Interviewer: The target is the N-terminal domain of a Coriobacteriales glutathione S-transferase: MANFDDLKLYVLPGCPFCAKVDAFLDEHDIQIEHLDVTQGTNGDDLVRIGGKRQCPCLLIDGKPMYESGDIIDYLAGRIGADAPKHEGGGACHFVPGGGHVCD

The starting antibody Fv is: VH: EVQLVESGGGLVQPGGSLRLSCAASGFTFSSHGMSWVRQAPGKGLEWVANINKDGSEKYYLDSLKGRFTISRDNAKNSLYLQMNSLRAEDTAVYYCARGRRRLPGVLIPWGQGTLVTVSS VL: DIQMTQSPSSLSASVGDRVTITCRASQGIFFYLAWYQQKPGKAPKLLLYAAMFLQSGVPSRFSGSGSGTDFTLTISSLQPEDFATYYCQQYKSAPWTFGQGTKVEIK

Designer: Every structure and binding outcome here is a computed prediction, and nothing is measured.

Interviewer: I number each chain sequentially, marking heavy H: and light L:, with target residues unprefixed. Would the variant with H:S31->R and L:Y32->W outcompete the starting design, our incumbent?

Designer: No, it is predicted to lose badly. H:S31 has no steady contact, but L:Y32 rests against G14 and hydrogen-bonds to its backbone. Tryptophan is bulkier and lacks the hydroxyl, though without a reliable pose neither substitution can be singled out.

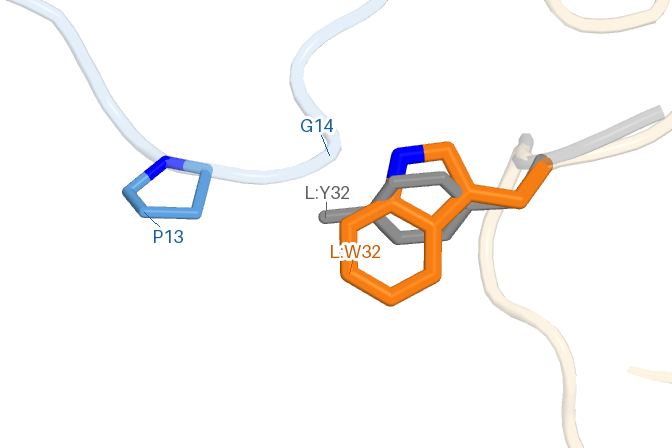
L:Y32->W near P13 and G14, with the old side chain gray, the new one orange and target residues blue. The close-ups each come from a single predicted structure, whose polar contacts are dashed; some don't hold up in repeat predictions, and the text doesn't count them.

Interviewer: Would I regret ordering H:R100->L, H:L103->I and L:F31->G?

Designer: Probably; predicted binding gets far worse, with no convincing placement. Leucine cannot keep H:R100's salt bridges to D26 and E27, isoleucine reshapes the side chain touching A19, and glycine removes the ring against P16 and C102.

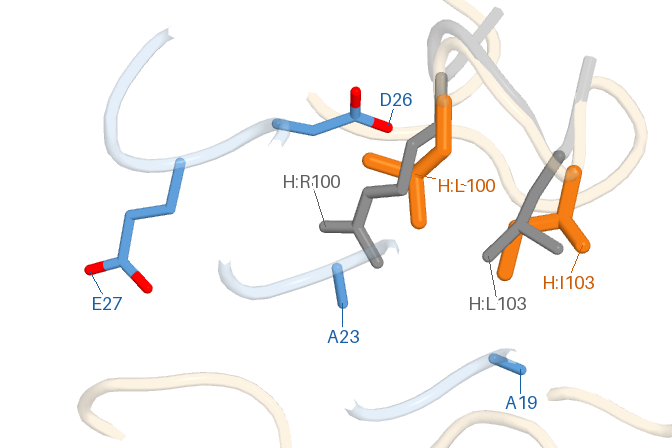
H:R100->L and H:L103->I near A19, A23, D26 and E27.

Interviewer: True or false: H:R100->E, H:R101->K and L:F31->G strengthen binding.

Designer: False; modelled binding is much weaker, and the pose is uncertain. The two arginines pair with an acidic patch of D26, E27 and D29, which could repel glutamate. Lysine keeps its position's charge, while the L:F31 ring is again missing.

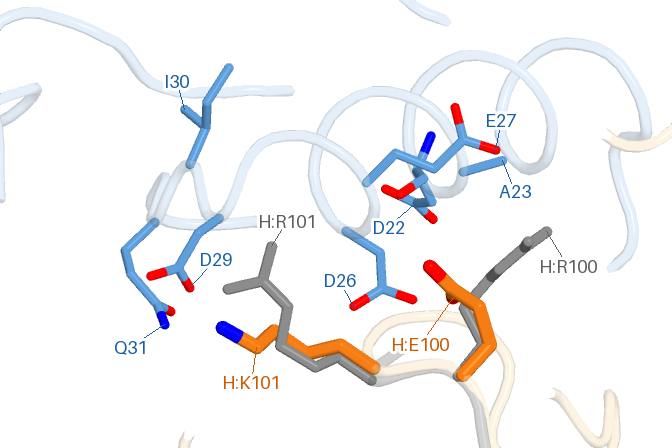
H:R100->E and H:R101->K overlaid on the incumbent's pose near D26, E27, D29 and Q31.

Interviewer: Do H:R102->A, L:Y32->S and L:Y49->D leave binding unchanged?

Designer: No, predicted binding drops sharply, leaving no dependable complex. Three large side chains shrink: H:R102 against D22 and H34, L:Y32 against G14, and the framework's L:Y49 along helix residues A19, K20 and A23. Together they may surrender too much surface.

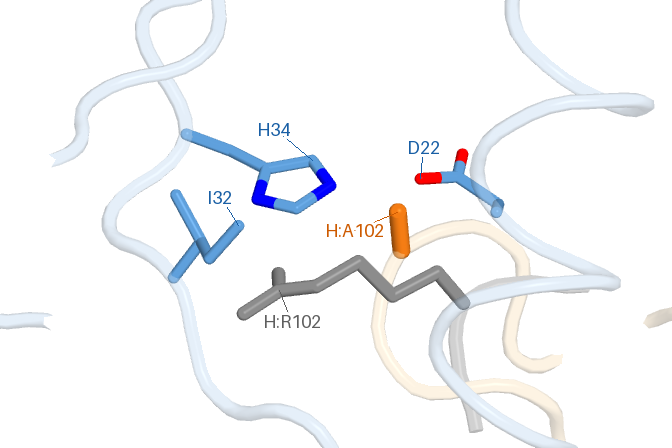
H:R102->A near D22, I32 and H34.

Interviewer: Would L:F30->I, L:F31->I and L:A50->L outcompete the incumbent?

Designer: No, I expect a heavy loss. The two CDR-L1 rings cover G14, P16, H100 and C102, and L:A50 sits against P16. Isoleucine keeps the hydrophobicity without the flat face, and leucine may crowd the proline, but no trustworthy pose confirms this.

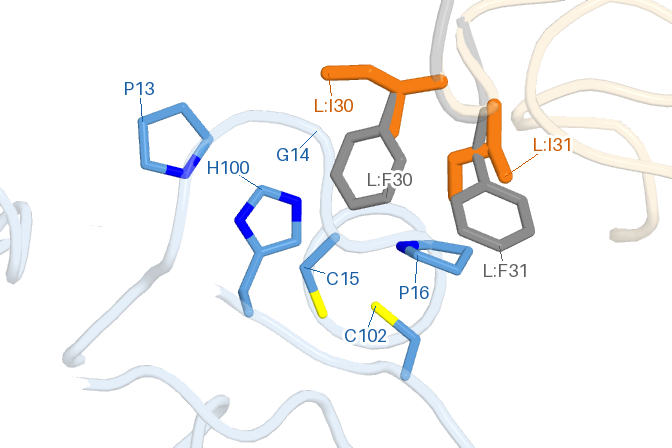
L:F30->I and L:F31->I overlaid on the incumbent's pose near G14, P16, H100 and C102.

Interviewer: Is L:F30->N with L:F31->R and L:Y49->L something I'd regret ordering?

Designer: Probably; computed binding is far poorer, with no settled arrangement. Polar side chains replace those same rings, and the aromatic lying along the helix becomes a smaller leucine. Lost hydrophobic packing is a plausible cause.

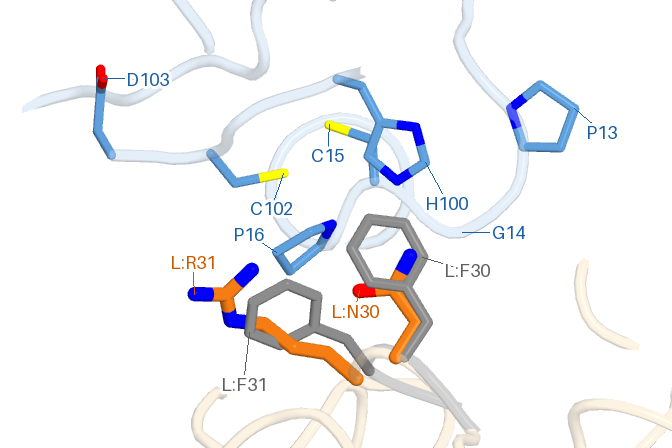
L:F30->N and L:F31->R overlaid on the incumbent's pose near G14, P16, H100 and C102.

Interviewer: True or false: H:R101->T, L:F30->P and L:Y32->I strengthen binding.

Designer: False; predicted binding weakens. Threonine hydrogen-bonds to D26, but gives up arginine's salt bridges and its bonds to L25, I30 and Q31. Neither new light-chain residue holds a steady contact, so the cost could lie in either chain.

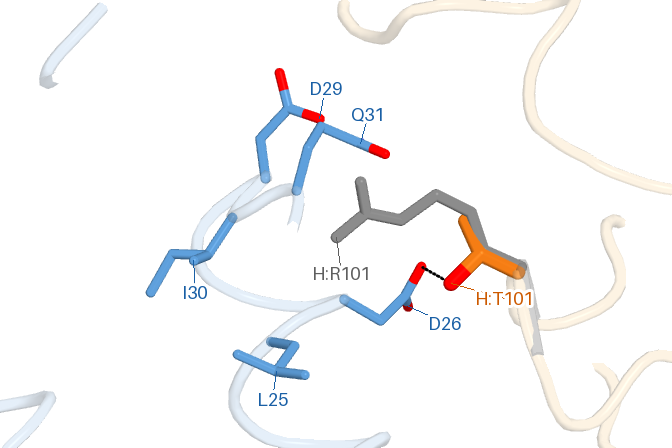
H:R101->T near L25, D26, D29, I30 and Q31.

Interviewer: Do L:F31->W, L:Y32->I and L:A50->D leave binding unchanged?

Designer: No, modelled binding falls steeply, and no clear pose emerges. Isoleucine cannot supply tyrosine's hydrogen bond to G14. Nonpolar P16 would also face a larger ring and a charged aspartate, which is costly to bury.

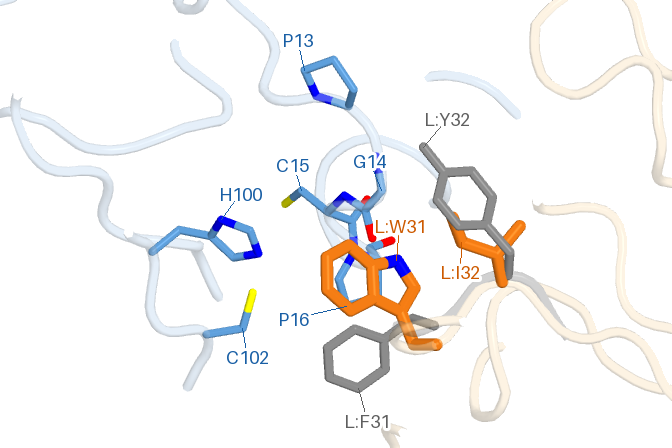
L:F31->W and L:Y32->I overlaid on the incumbent's pose near G14, P16 and C102.

Interviewer: Would L:F31->Y with L:F53->Y outcompete the incumbent?

Designer: No, it is predicted to lose by a wide margin. Both phenylalanines touch P16, and L:F53 in CDR-L2 also meets F17 and K20. The added hydroxyls may lack room or partners, though the variant's placement is too uncertain to tell.

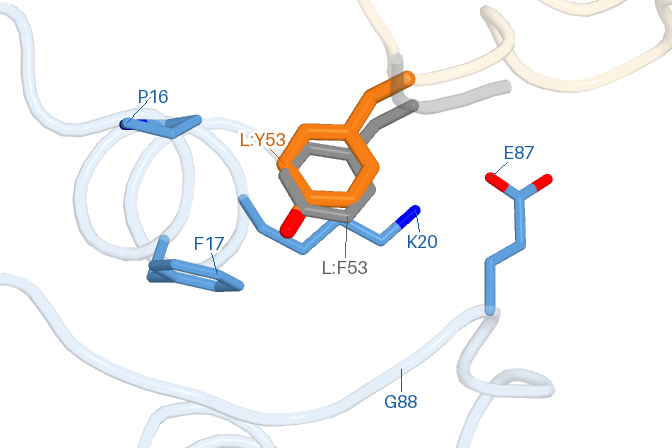
L:F53->Y near P16, F17 and K20.

Interviewer: Would I regret ordering H:F27->Y, H:S31->H and H:R102->Y?

Designer: No, predicted binding improves, and this becomes the incumbent. In CDR-H3, H:Y102 loses arginine's hydrogen bond to H34 but still lies against D22 and H34 and adds L25, a natural partner for a ring. In CDR-H1, H:H31 just grazes D29 and Q31, while H:Y27 has no steady contact. Nearby, H:L103 gains D22, and H:R101 trades its D26 salt bridge for a backbone hydrogen bond. This variant alone cannot divide the credit.

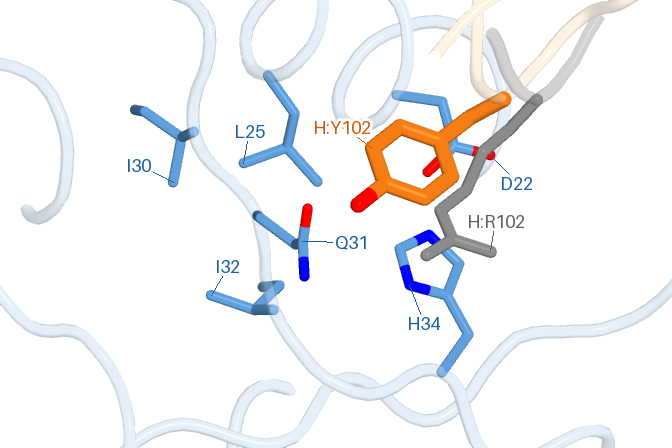
H:R102->Y near D22, L25 and H34.

Interviewer: True or false: L:F30->L with L:S56->P strengthens binding.

Designer: False; computed binding is essentially unchanged, so the incumbent stays. Leucine keeps the H100 contact and adds G14, while proline loses serine's hydrogen bond to E27. H:Y102 also picks up D26. These shifts may be minor or may cancel.

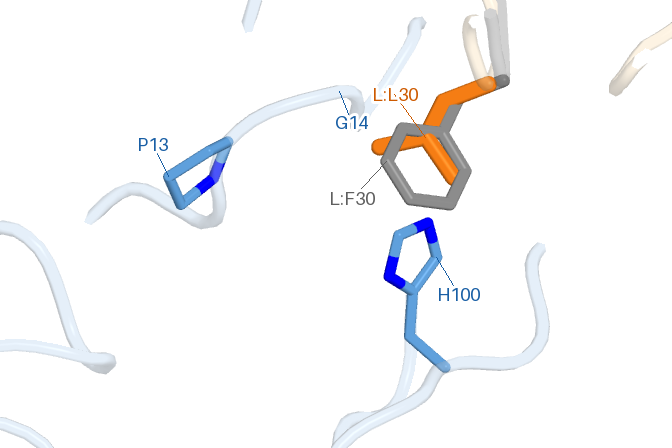
L:F30->L near P13, G14 and H100.

Interviewer: Does H:Y102->R with L:L54->P leave binding unchanged?

Designer: No, predicted binding goes down. Arginine hydrogen-bonds to H34 and contacts D26 but leaves L25, and H:R100 loses its E27 salt bridge. Neither L:L54 nor its replacement steadily touches the target, although proline could affect the loop.

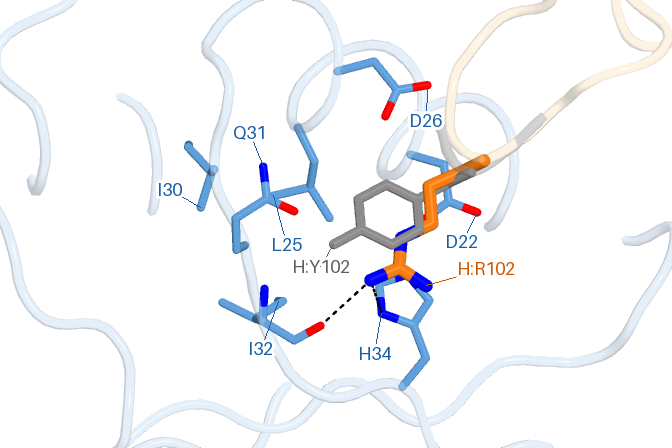
H:Y102->R near D22, L25, D26 and H34.

Interviewer: Would H:Y102->L, H:L103->Y and L:F31->I outcompete the incumbent?

Designer: No, it is expected to fall far behind, with no credible pose. Rings disappear beside L25 and P16, while a bulky tyrosine replaces the leucine against A19 and D22, possibly crowding the helix.

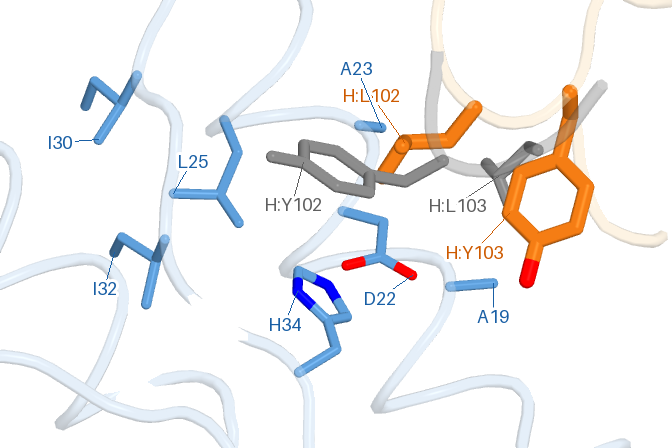
H:Y102->L and H:L103->Y near A19, D22, L25 and H34.

Interviewer: Is L:Y32->L alone something I'd regret ordering?

Designer: Probably; modelled binding gets worse. Leucine still touches G14, but loses P13 and the hydrogen bond to the G14 backbone. This suggests that the loop, where glycine leaves the backbone accessible, favors tyrosine's reach and polar tip.

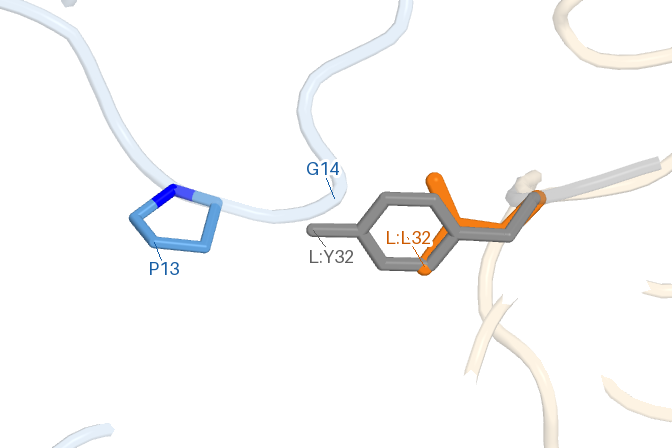
L:Y32->L near P13 and G14.

Interviewer: True or false: H:Y102->R by itself strengthens binding.

Designer: False; predicted binding weakens. Arginine gains hydrogen bonds to D26, Q31 and H34, yet loses L25. Its neighbors suffer too: H:R100 loses its E27 salt bridge and H:R101 its backbone bond to D26. This isolates a benefit from tyrosine, plausibly through hydrophobic packing and a better-seated loop.

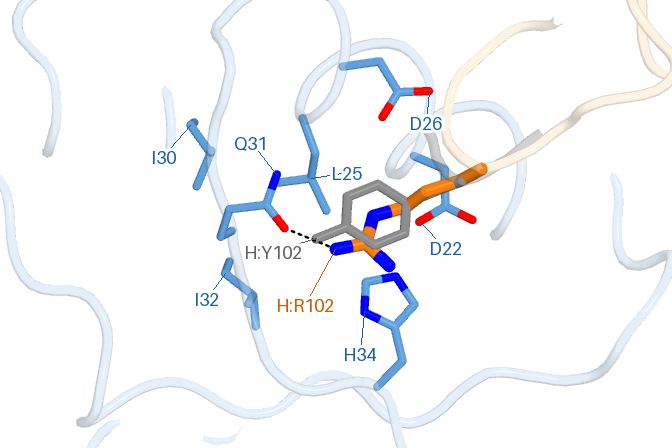
H:Y102->R near L25, D26, Q31 and H34.

Interviewer: Do H:R100->D, H:Y102->K and H:L103->Y leave binding unchanged?

Designer: No, computed binding drops greatly, and the complex cannot be placed reliably. Aspartate would face acidic D26 and E27, lysine removes the ring against L25, and tyrosine adds bulk beside A19. Any of these could contribute.

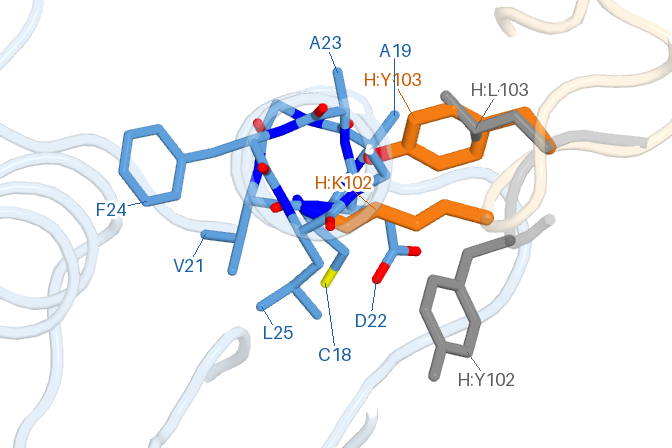
H:Y102->K and H:L103->Y overlaid on the incumbent's pose near A19, D22, L25 and D26.

Interviewer: Would H:R100->P outcompete the incumbent?

Designer: Yes, it is predicted to, and it becomes the new incumbent. Proline stays against D26 while giving up both salt bridges. Elsewhere, H:T28 gains a hydrogen bond to D29, H:H31 gains one to Q31, and H:Y102 meets D26. Proline restricts the backbone, so it may hold CDR-H3 in a shape that helps the surrounding residues engage.

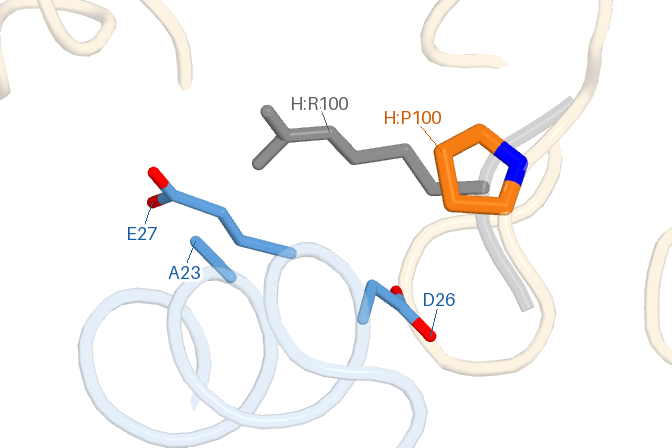
H:R100->P near A23, D26 and E27.

Interviewer: Would I regret ordering H:K53->D with H:R101->K?

Designer: No, predicted binding improves, and both are kept. H:K101 retains the backbone hydrogen bond to D26 but drops arginine's contacts with Q31. In CDR-H2, neither H:K53 nor H:D53 makes steady contact. The contacts don't explain this gain, and neither substitution is tested alone.

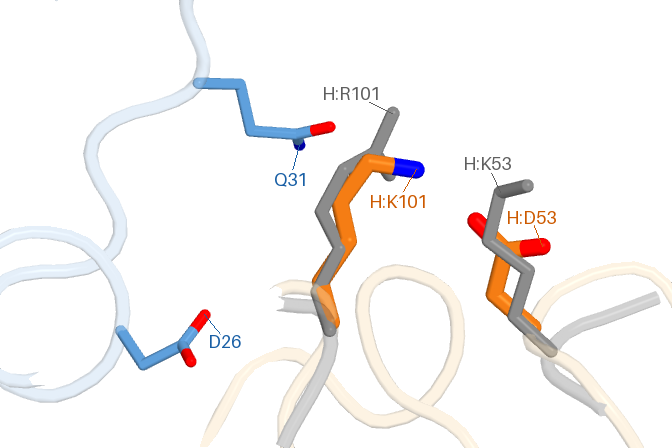
H:R101->K and H:K53->D, with target residues D26 and Q31.

Interviewer: Which design comes out best overall?

Designer: That last variant, with a confidently modelled interface and far better predicted binding than the start. It carries H:F27->Y, H:S31->H, H:K53->D, H:R100->P, H:R101->K and H:R102->Y, with the light chain unchanged: VH: EVQLVESGGGLVQPGGSLRLSCAASGYTFSHHGMSWVRQAPGKGLEWVANINDDGSEKYYLDSLKGRFTISRDNAKNSLYLQMNSLRAEDTAVYYCARGPKYLPGVLIPWGQGTLVTVSS VL: DIQMTQSPSSLSASVGDRVTITCRASQGIFFYLAWYQQKPGKAPKLLLYAAMFLQSGVPSRFSGSGSGTDFTLTISSLQPEDFATYYCQQYKSAPWTFGQGTKVEIK

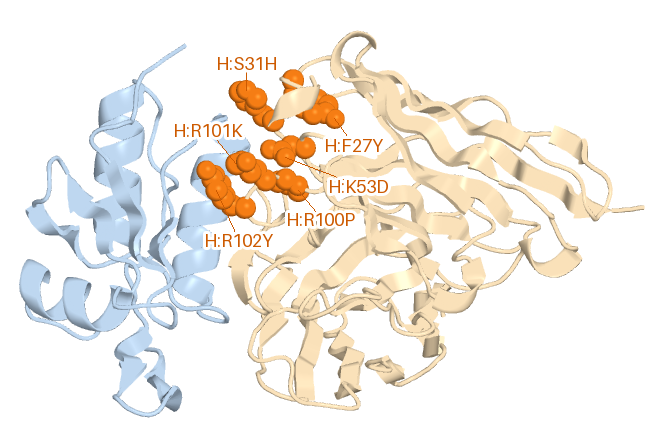
The final complex, with the target pale blue, the binder pale orange and side chains that differ from the start as orange spheres.

Interviewer: So what does this target want from a binder?

Designer: The predictions favor a CDR-H3 fitted around D26, even at the expense of salt bridges. H:P100 and H:Y102 each beat arginine in single substitutions. H:K101, H:Y102 and H:L103 hydrogen-bond to D26 through their backbones, with the tyrosine covering D22, L25 and H34 and the leucine against A19 and A23. Polar H:T28 and H:H31 secure the D29 and Q31 loop.

On the light chain, they favor L:Y32 bonding to G14, L:Y49 along the helix, and a nonpolar cradle for P16 made of L:F31, small L:A50, L:M52 and L:F53. Leucine appears tolerated in place of L:F30. They argue against replacing L:Y32 and, less certainly because the evidence comes from combined substitutions, against disturbing that cradle, putting an acid in place of H:P100 or enlarging H:L103.